# Antibody Fv variants against acyl carrier protein

The target is acyl carrier protein from Pseudomonadota.

Target sequence: MDSIEQRVRKIVSEQLGVSENDISNNSSFIDDLGADSLDMVELVMALEDGFETEIPDEDAEKITTVQQAIDYISANK

Starting Fv, numbered sequentially along each chain: VH: QVQLVQSGAEVKKPGASVKVSCKASGYNFTLYSMHWVRQAPGQGLEWMGRINPFDGITKYAPRLQDRVTMTRDTSTSTVYMELSSLRSEDTAVYYCARNDFSEGLAYWGQGTTVTVSS VL: DVVMTQSPLSLPVTLGQPASISCKSSQSLLYSIGNSLLHWFQQRPGQSPRRLIYKASNRSSGVPDRFSGSGSGTDFTLKISRVEAEDVGVYYCMQSYKRLYTFGQGTRLEIK

Predicted starting complex, target first:
Amino acid sequence: MDSIEQRVRKIVSEQLGVSENDISNNSSFIDDLGADSLDMVELVMALEDGFETEIPDEDAEKITTVQQAIDYISANK
Amino acid sequence: QVQLVQSGAEVKKPGASVKVSCKASGYNFTLYSMHWVRQAPGQGLEWMGRINPFDGITKYAPRLQDRVTMTRDTSTSTVYMELSSLRSEDTAVYYCARNDFSEGLAYWGQGTTVTVSS
Amino acid sequence: DVVMTQSPLSLPVTLGQPASISCKSSQSLLYSIGNSLLHWFQQRPGQSPRRLIYKASNRSSGVPDRFSGSGSGTDFTLKISRVEAEDVGVYYCMQSYKRLYTFGQGTRLEIK
């Protein structure tokens, strides 16, 4: 049930090099977690790999927080 | 440091099955898909498929999908590739490789030789 | 499926001379600007493949700077500025743009 949220948080922690304890669901990848533009490309690709999904560029640019990533994956499963 | 250690060489007869293991260490096992690539003697590399260790979901090359099965055991950080209904043309070295997303297959196992002969 | 075509398939080179290997894909591999999902691997005799170059032009850690990659979209090149004896082996390009990964046929580099 919460496996999507759990997995998204683990992927974000791994890709951005931050502790899961420092991630809140409303954390901004860029402003709060220190991602640069290359980090964002890699994060999107890690989410696509982890969930066997495609995230079109127009959708990816709207995913700026951890909660938005969780919501996108949940809605598009 | 990332390590992928594969099981030893196998000799099989046509029609049998083979199951090759790949034990991973040095990273968060469930966060990276594991890919399998094979190479027949004197030939190039052929991508066989991948498994996502978190949930066990797989994707196989269409040419092999009827005969290949990939599984994992998260308690031992090990993935398995099983190829059934073996033929002589399945004689190859089988590699596991970890996917690093935009950076491709960054880490490779040492390879497992499978020989199919009568 | 994305078809990857390498040329030449056999490349005899004199020690100390440059080498160049071409890889062409049947469709664009450009994921985003600066992110062509094309990677180069070296396989020395008797060894596992080793990633040399990722995303067309980025050298992997520990790869000598005499190796360089270039290209974008569909046309890619691996260059070795001065071939050394340890460079003998087979070189493969691979695309990861589509989720069904495919390799080129390989280019066998030999010292003549």
């Amino acid at each position: 049930m919460d496996s999507i949220e759990q997995r998204v948080r683990k992927i974000v922690s791994e890709q951005l090099g931050v502790s899961e304890n420092d991630i809140s669901n409303n954390s901004s990848f860029i402003d709060d977690l220190g991602a640069d533009s290359l980090d964002m490309v890699e994060l999107v690709m890690a989410l696509e790999d982890g969930f066997e999904t495609e995230i079109p560029d127009e959708d990816a640019e709207k995913i700026t927080t951890v909660q938005q990533a969780i919501d996108y994956i949940s809605a598009n499963k | 440091q990332v390590q992928l250690v594969q099981s030893g060489a196998e000799v099989k007869k046509p029609g049998a099955s083979v199951k090759v293991s790949c034990k991973a260490s040095g990273y968060n096992f469930t966060l990276y898909s594991m890919h399998w690539v094979r190479q027949a003697p004197g030939q190039g590399l052929e991508w066989m498929g991948r498994i996502n260790p978190f949930d066990g979901i797989t994707k196989y090359a269409p040419r092999l999908q009827d005969r290949v099965t990939m599984t994992r055991d998260t308690s031992t950080s090990t993935v398995y590739m099983e190829l059934s209904s073996l033929r002589s043309e399945d004689t190859a070295v089988y590699y596991c490789a970890r996917n690093d997303f935009s950076e491709g297959l960054a880490y490779w196992g040492q390879g497992t030789t499978v020989t199919v002969s009568s | 499926d994305v078809v990857m075509t390498q040329s030449p398939l056999s490349l005899p080179v004199t020690l100390g001379q440059p080498a160049s290997i071409s890889c062409k894909s049947s469709q664009s591999l450009l994921y985003s600007i600066g992110n062509s999902l094309l990677h180069w691997f070296q396989q020395r005799p008797g060894q596992s493949p080793r990633r040399l170059i990722y995303k067309a032009s980025n050298r992997s850690s520990g790869v000598p700077d005499r190796f360089s990659g270039s290209g974008s979209g569909t046309d890619f090149t691996l260059k070795i500025s001065r071939v050394e004896a340890e460079d003998v082996g087979v070189y493969y390009c691979m695309q990861s743009y589509k989720r069904l990964y495919t390799f080129g046929q390989g280019t066998r580099l030999e010292i003549k």

All structures and binding changes described here are computed predictions, not measurements.

## CDR-L3 and CDR-H2

Round 1 puts aspartate in place of VL Arg99, which forms a salt bridge with target Asp49. Predicted binding is sharply reduced, and the starting design remains the baseline. The variant cannot be placed reliably on the target, so its contacts are unknown. A likely cause is repulsion between the new carboxylate and the target's acidic cluster of Glu48, Asp49 and Glu52.

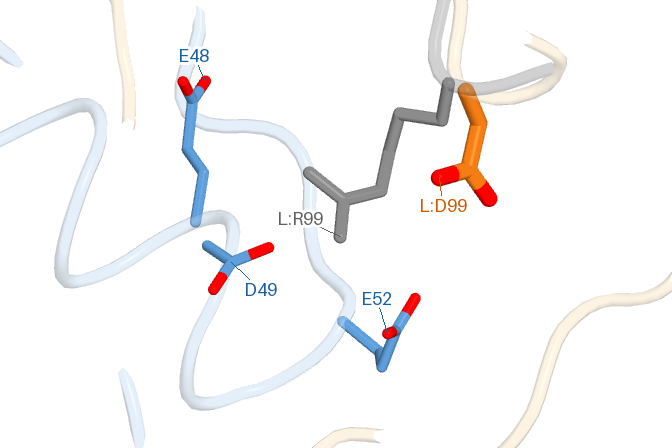
Aspartate (orange) in place of VL Arg99 (gray), overlaid on the earlier design's pose, with target Glu48, Asp49 and Glu52 (blue). Dashes in these pictures mark polar contacts in a single prediction; the description keeps to bonds found in a majority of the models.

Round 2 tries tryptophan in place of VH Phe54, whose ring rests against target Arg7. The variant comes out ahead in the prediction and becomes the baseline. Tryptophan keeps that contact, extends to target Met1, Asp2, Ile4, Phe51 and Lys77, and hydrogen-bonds to the backbone of Asp2. The larger ring probably fills the space between the target's termini better, and its NH supplies a donor that phenylalanine lacks.

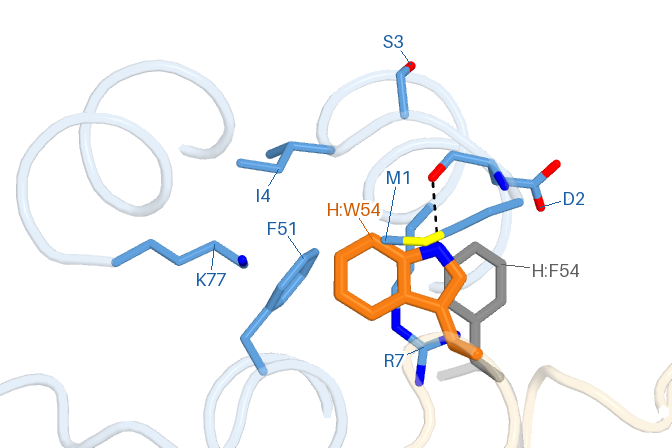
Tryptophan in place of VH Phe54, with target Met1, Asp2, Ile4, Arg7, Phe51 and Lys77.

## CDR-L1 and CDR-H1

In round 3, isoleucine goes in place of VL Asn35, which only grazes target Leu38, Val41, Glu42 and Met45. This mutation is expected to help, and it is carried forward alongside VH Trp54. Isoleucine settles against target Val41 and Met45. A branched hydrocarbon presumably suits this nonpolar helix face better than an amide, which is costly to bury without hydrogen-bond partners.

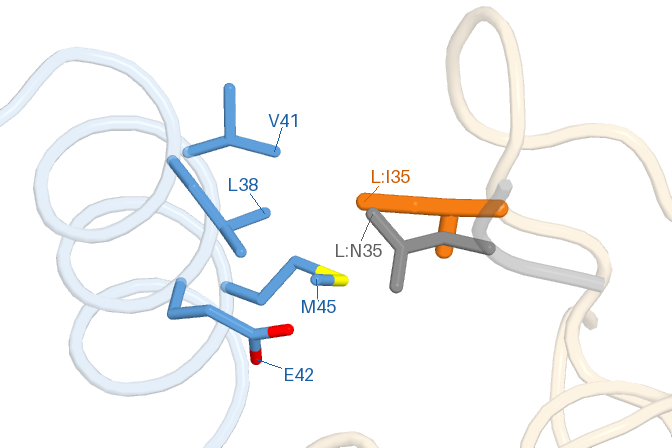
Isoleucine in place of VL Asn35, with target Leu38, Val41, Glu42 and Met45.

Round 4 tests aspartate in place of VH Thr30, whose backbone hydrogen-bonds to target Arg7. Predicted binding is essentially unchanged, so threonine stays. The backbone bond survives, which may explain the tolerance. The aspartate lies near target Asp2, while target Glu42 loses its bond to VH Ser102 and has VH Glu103 close by, but these seemingly unfavorable changes carry no clear net cost.

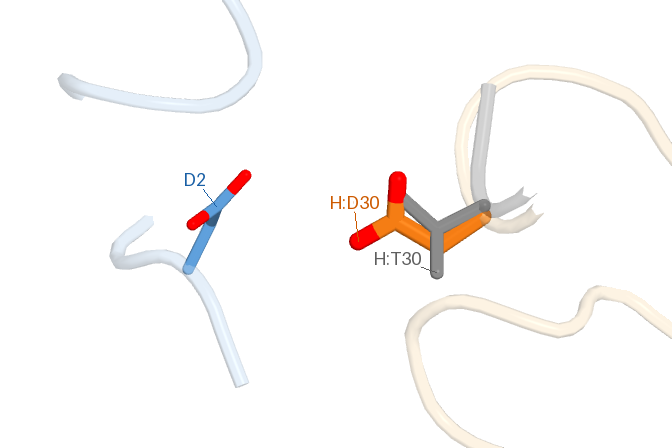
Aspartate in place of VH Thr30, with target Asp2.

## CDR-L3 at the acidic cluster, CDR-H1 at the first helix

Round 5 puts asparagine in place of VL Arg99, which in the current baseline pairs with target Glu52. The mutation is predicted to be neutral and is not kept. Asparagine finds no lasting partner. Target Glu52 also loses its salt bridge to VH Arg50 but gains a hydrogen bond from VH Asn52, and VH Ser102 releases target Glu42. The positive charge appears dispensable, suggesting that the penalty in round 1 comes mainly from adding an acid.

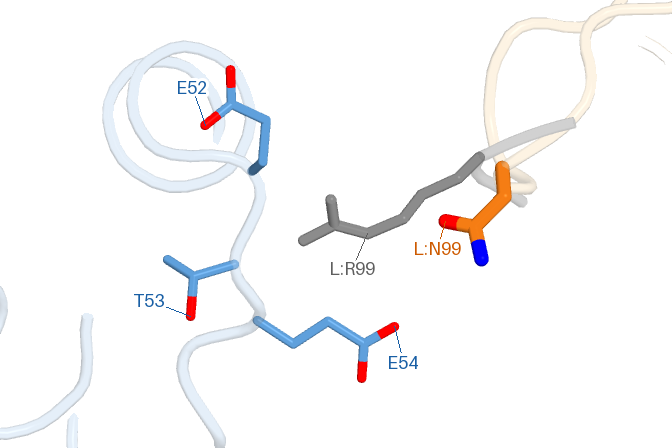
Asparagine in place of VL Arg99, with target Glu52, Thr53 and Glu54.

Round 6 introduces proline in place of VH Leu31, which lies across Lys10, Ile11 and Glu14 on the target's first helix. The variant comes out behind in the prediction. Of those partners, proline retains only Glu14. VH Asn28 gains a hydrogen bond to that glutamate, and VH Phe101 leaves target Gln15. Proline's compact ring probably cannot cover as much of the helix, and it may also constrain the loop.

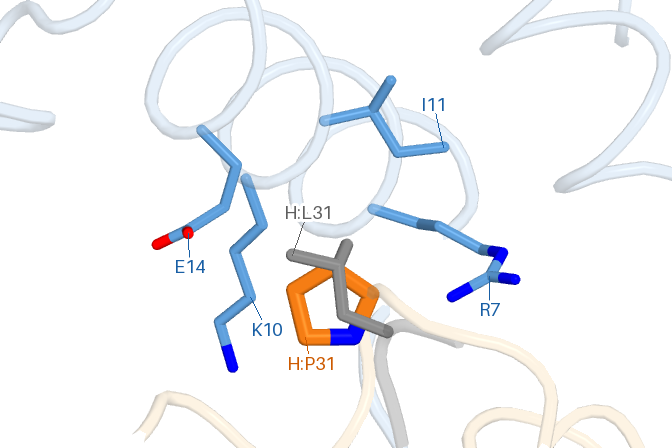
Proline in place of VH Leu31, with target Arg7, Lys10, Ile11 and Glu14.

Round 7 tries histidine in place of VL Tyr101, a residue with no consistent target contact. The prediction is about level with the baseline, which keeps tyrosine. Histidine does not engage the target either, the likely reason it matters little. Elsewhere, VH Arg50 gains a salt bridge and a hydrogen bond to target Asp49, while VL Tyr31 loses its packing against target Glu48.

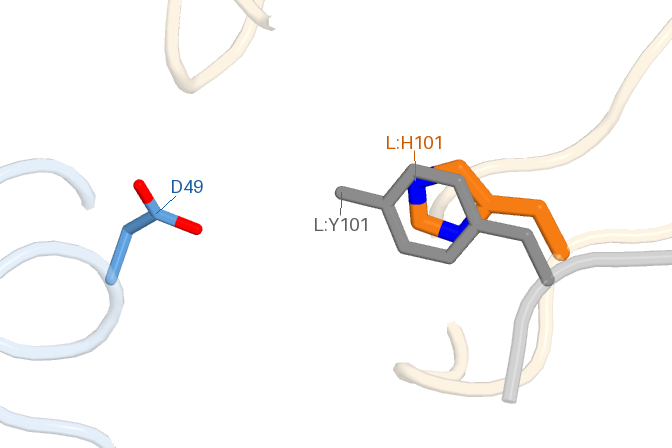
Histidine in place of VL Tyr101, with target Asp49.

## Around target Asp49, Gly50 and Glu52

In round 8, proline goes in place of VH Asn52, which hydrogen-bonds to target Arg7 and the backbone of target Gly50. The mutation is expected to hurt. Proline makes neither bond and merely brushes Gly50. VH Thr30 and VH Trp54 also lose their hydrogen bonds to the target, and the tryptophan slips off target Met1. New contacts from VH Ser33 to target Asp49 and from VH Pro53 to target Gly50 apparently cannot replace this network.

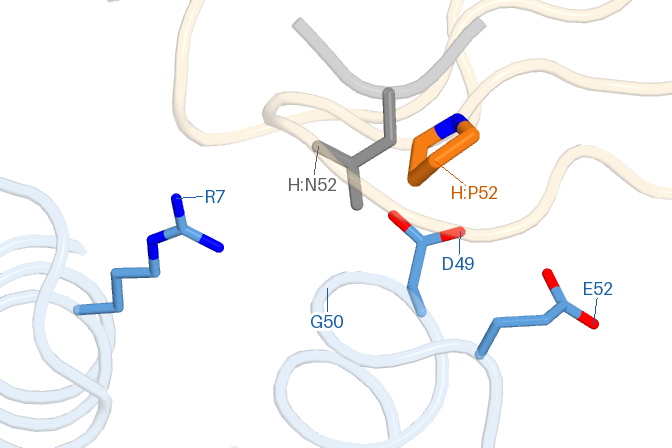
Proline in place of VH Asn52, with target Arg7, Asp49, Gly50 and Glu52.

Round 9 tests histidine in place of VL Arg99, the salt-bridge partner of target Glu52. Predicted binding holds about steady, and arginine is retained. Histidine makes only glancing contact with target Glu48, Thr53 and Glu54. VH Arg50 shifts from target Glu52 to Asp49, and VH Asn52 takes up the freed glutamate. As with asparagine, neighboring polar groups seem able to compensate by exchanging partners.

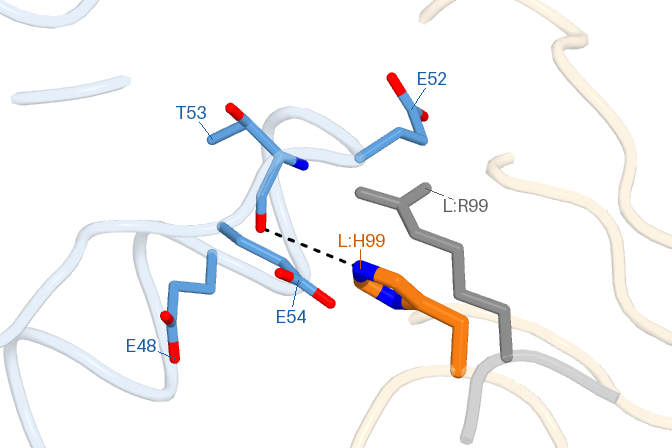
Histidine in place of VL Arg99, with target Glu48, Glu52, Thr53 and Glu54.

Round 10 puts aspartate in place of VH Asn99, which in this baseline scarcely reaches target Asp49. The effect is predicted to be neutral, and the baseline stands. Aspartate makes no persistent target contact, and VH Phe101 parts from target Gln15. With so little interaction at this position, there is probably little to lose, though the contacts do not show why an acid is tolerated here.

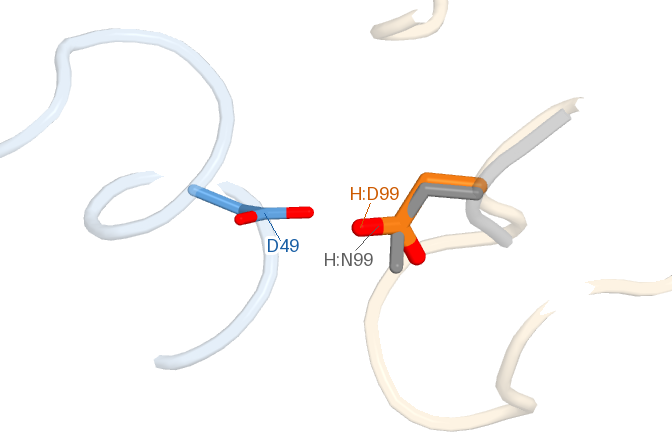
Aspartate in place of VH Asn99, with target Asp49.

## CDR-L1 over target Val41 and Met45

Round 11 introduces phenylalanine in place of VL Leu37, which sits against target Met45. Predicted binding is reduced. The ring still meets the methionine, but VH Ser102 loses its hydrogen bond to target Glu42, and VH Glu103 approaches that same acid. Similar shifts accompany the neutral result of round 4, so the contacts do not explain the loss. A poorer fit of the bulkier ring is one possibility.

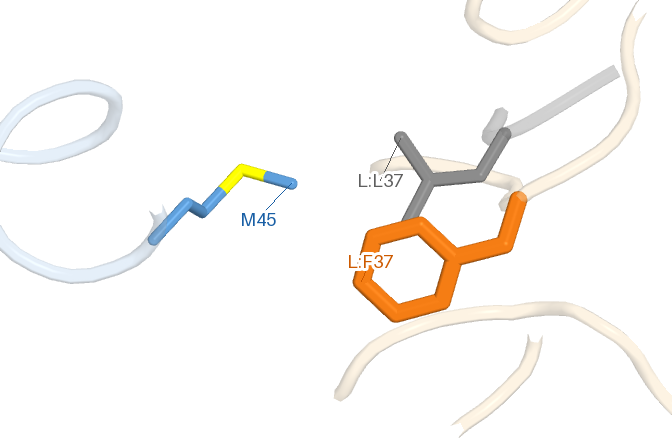
Phenylalanine in place of VL Leu37, with target Met45.

Round 12 tries asparagine in place of VL Tyr31, which covers target Val41, Met45 and Glu48 and hydrogen-bonds to the glutamate. This variant comes out far behind in the prediction. Asparagine only skims target Val41 and Met45, and VL Ile35 loses its hold on both. VL Ile33 picks up target Val41 and VH Asn99 bonds to target Asp49, without making up the difference. Tyrosine probably provides both a broad nonpolar face and a polar tip, while also supporting the neighboring packing.

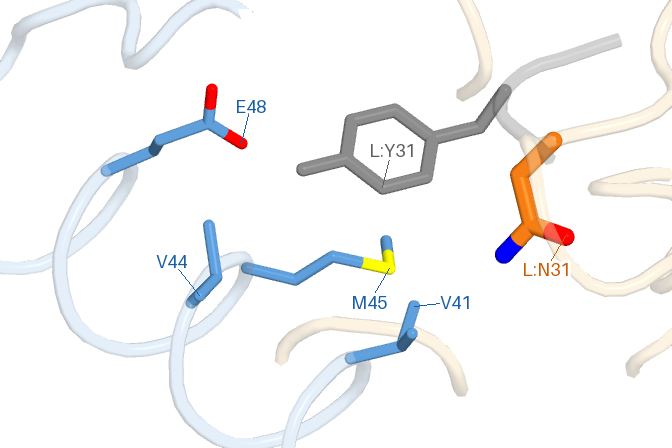
Asparagine in place of VL Tyr31, with target Val41, Val44, Met45 and Glu48.

## The VH loops across the target helices

In round 13, glutamate goes in place of VH Leu31, which contacts target Lys10, Ile11 and Glu14. The mutation is predicted to be deleterious. That packing disappears, the new carboxylate sits near target Glu14, and VH Phe101 loses touch with target Gln15. Repulsion may contribute, but the proline result suggests that lost coverage of the helix is a cost common to both variants.

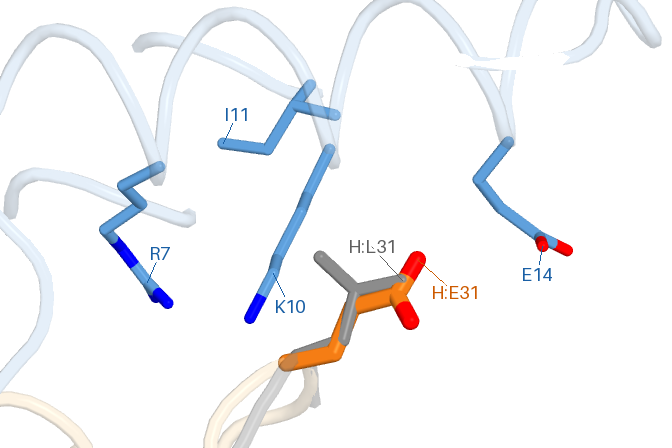
Glutamate in place of VH Leu31, with target Arg7, Lys10, Ile11 and Glu14.

Round 14 puts glycine in place of VH Asn52, the hydrogen-bond partner of target Arg7 and Gly50. Predicted binding is greatly reduced. Glycine has no stable contact, and across the interface VL Tyr31 loses target Glu48 while VL Ile35 loses target Met45. VH Ser33 bonds to target Asp49 and VH Ile57 meets target Glu52 instead. Since rigid proline and flexible glycine both fall behind, the asparagine's bonds likely help set the orientation of the Fv.

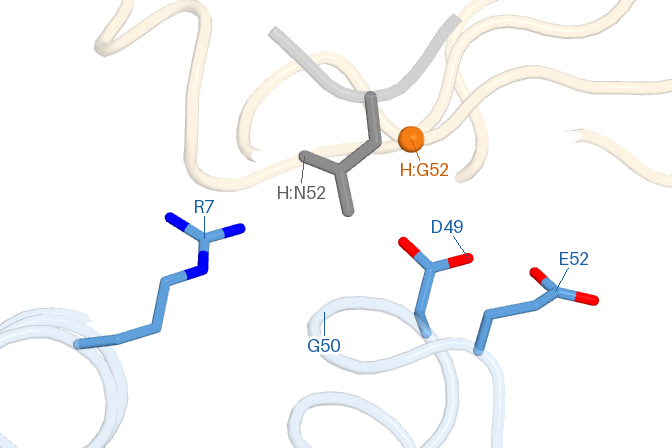
Glycine in place of VH Asn52, with target Arg7, Asp49, Gly50 and Glu52.

Round 15 tests serine in place of VH Phe101, whose ring lies against target Gln15, Ala46 and Asp49. Predicted binding is improved, and serine joins the baseline. It trades the ring's packing for a hydrogen bond to target Asp49, while VL Tyr31 gives up its packing on target Glu48. A small hydroxyl plausibly suits the aspartate better than a ring that screens it from water without offering a hydrogen bond.

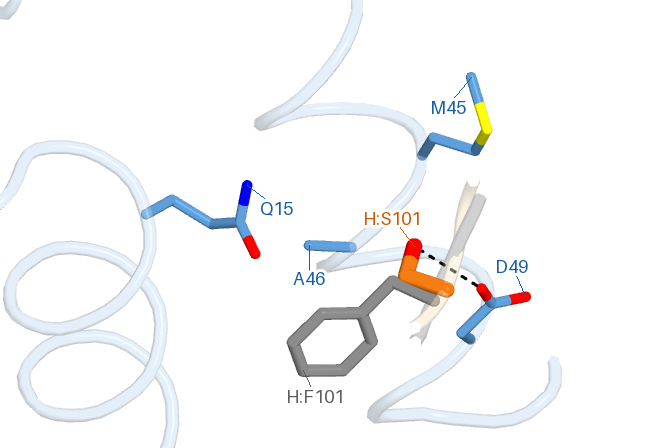
Serine in place of VH Phe101, with target Gln15, Met45, Ala46 and Asp49.

Round 16 tries arginine in place of VH Trp54, which nestles among target Met1, Asp2, Ile4, Arg7, Phe51 and Lys77 and bonds to the Asp2 backbone. The mutation is expected to hurt severely, so tryptophan stays. No dependable bound arrangement emerges from which to read contacts. Arginine presumably forfeits the indole's broad packing and brings positive charge close to target Arg7 and Lys77.

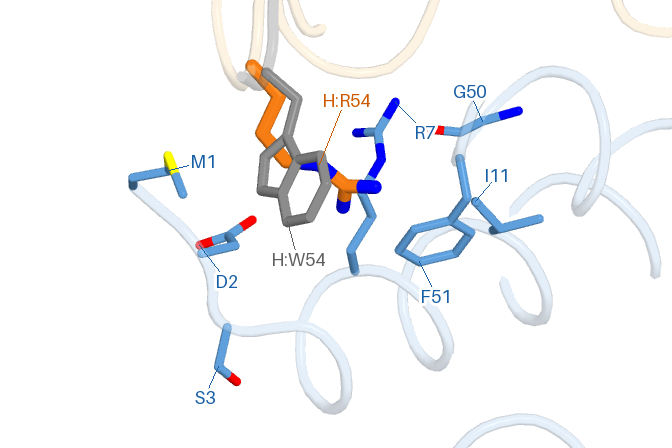
Arginine in place of VH Trp54, overlaid on the earlier design's pose, with target Met1, Asp2, Arg7, Ile11 and Phe51.

## The interface as a whole

The best design is the baseline set in round 15, with tryptophan in place of VH Phe54, isoleucine in place of VL Asn35 and serine in place of VH Phe101. It comes out far ahead of the start in the prediction, and its interface is modelled with confidence.

Final design: VH: QVQLVQSGAEVKKPGASVKVSCKASGYNFTLYSMHWVRQAPGQGLEWMGRINPWDGITKYAPRLQDRVTMTRDTSTSTVYMELSSLRSEDTAVYYCARNDSSEGLAYWGQGTTVTVSS VL: DVVMTQSPLSLPVTLGQPASISCKSSQSLLYSIGISLLHWFQQRPGQSPRRLIYKASNRSSGVPDRFSGSGSGTDFTLKISRVEAEDVGVYYCMQSYKRLYTFGQGTRLEIK

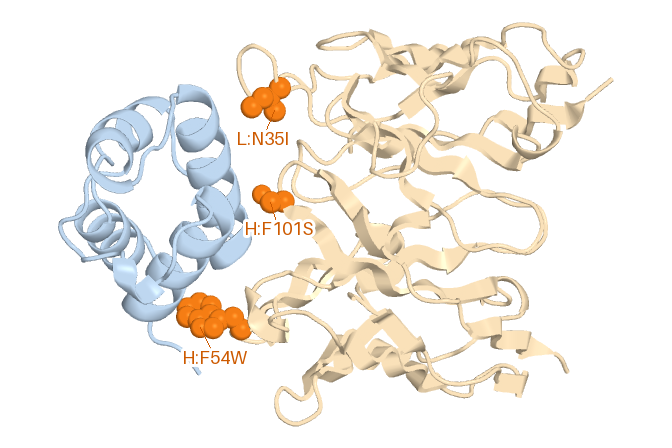
The whole final complex, with the target in pale blue, the binder in pale orange and the side chains that differ from the start as orange spheres.

The predictions favor nonpolar coverage at three sites on this acidic target. Its termini take tryptophan at VH 54, and its first helix takes leucine at VH 31. Its Val41 and Met45 patch takes tyrosine at VL 31, isoleucine at VL 35 and leucine rather than phenylalanine at VL 37.

Between these sites, they favor compact hydrogen-bonding side chains: asparagine at VH 52 for target Arg7 and Gly50, and serine at VH 101 for target Asp49. The final model also has salt bridges from VH Arg50, VH Asp55 and VL Lys55 to target Glu52, Lys77 and Glu42, respectively, though no round mutates those positions. VL 99 does about equally well with arginine, asparagine or histidine.

The predictions argue against acids at VL 99 or VH 31, proline at VH 31, proline or glycine at VH 52, arginine at VH 54, and a short amide in place of the VL Tyr31 ring.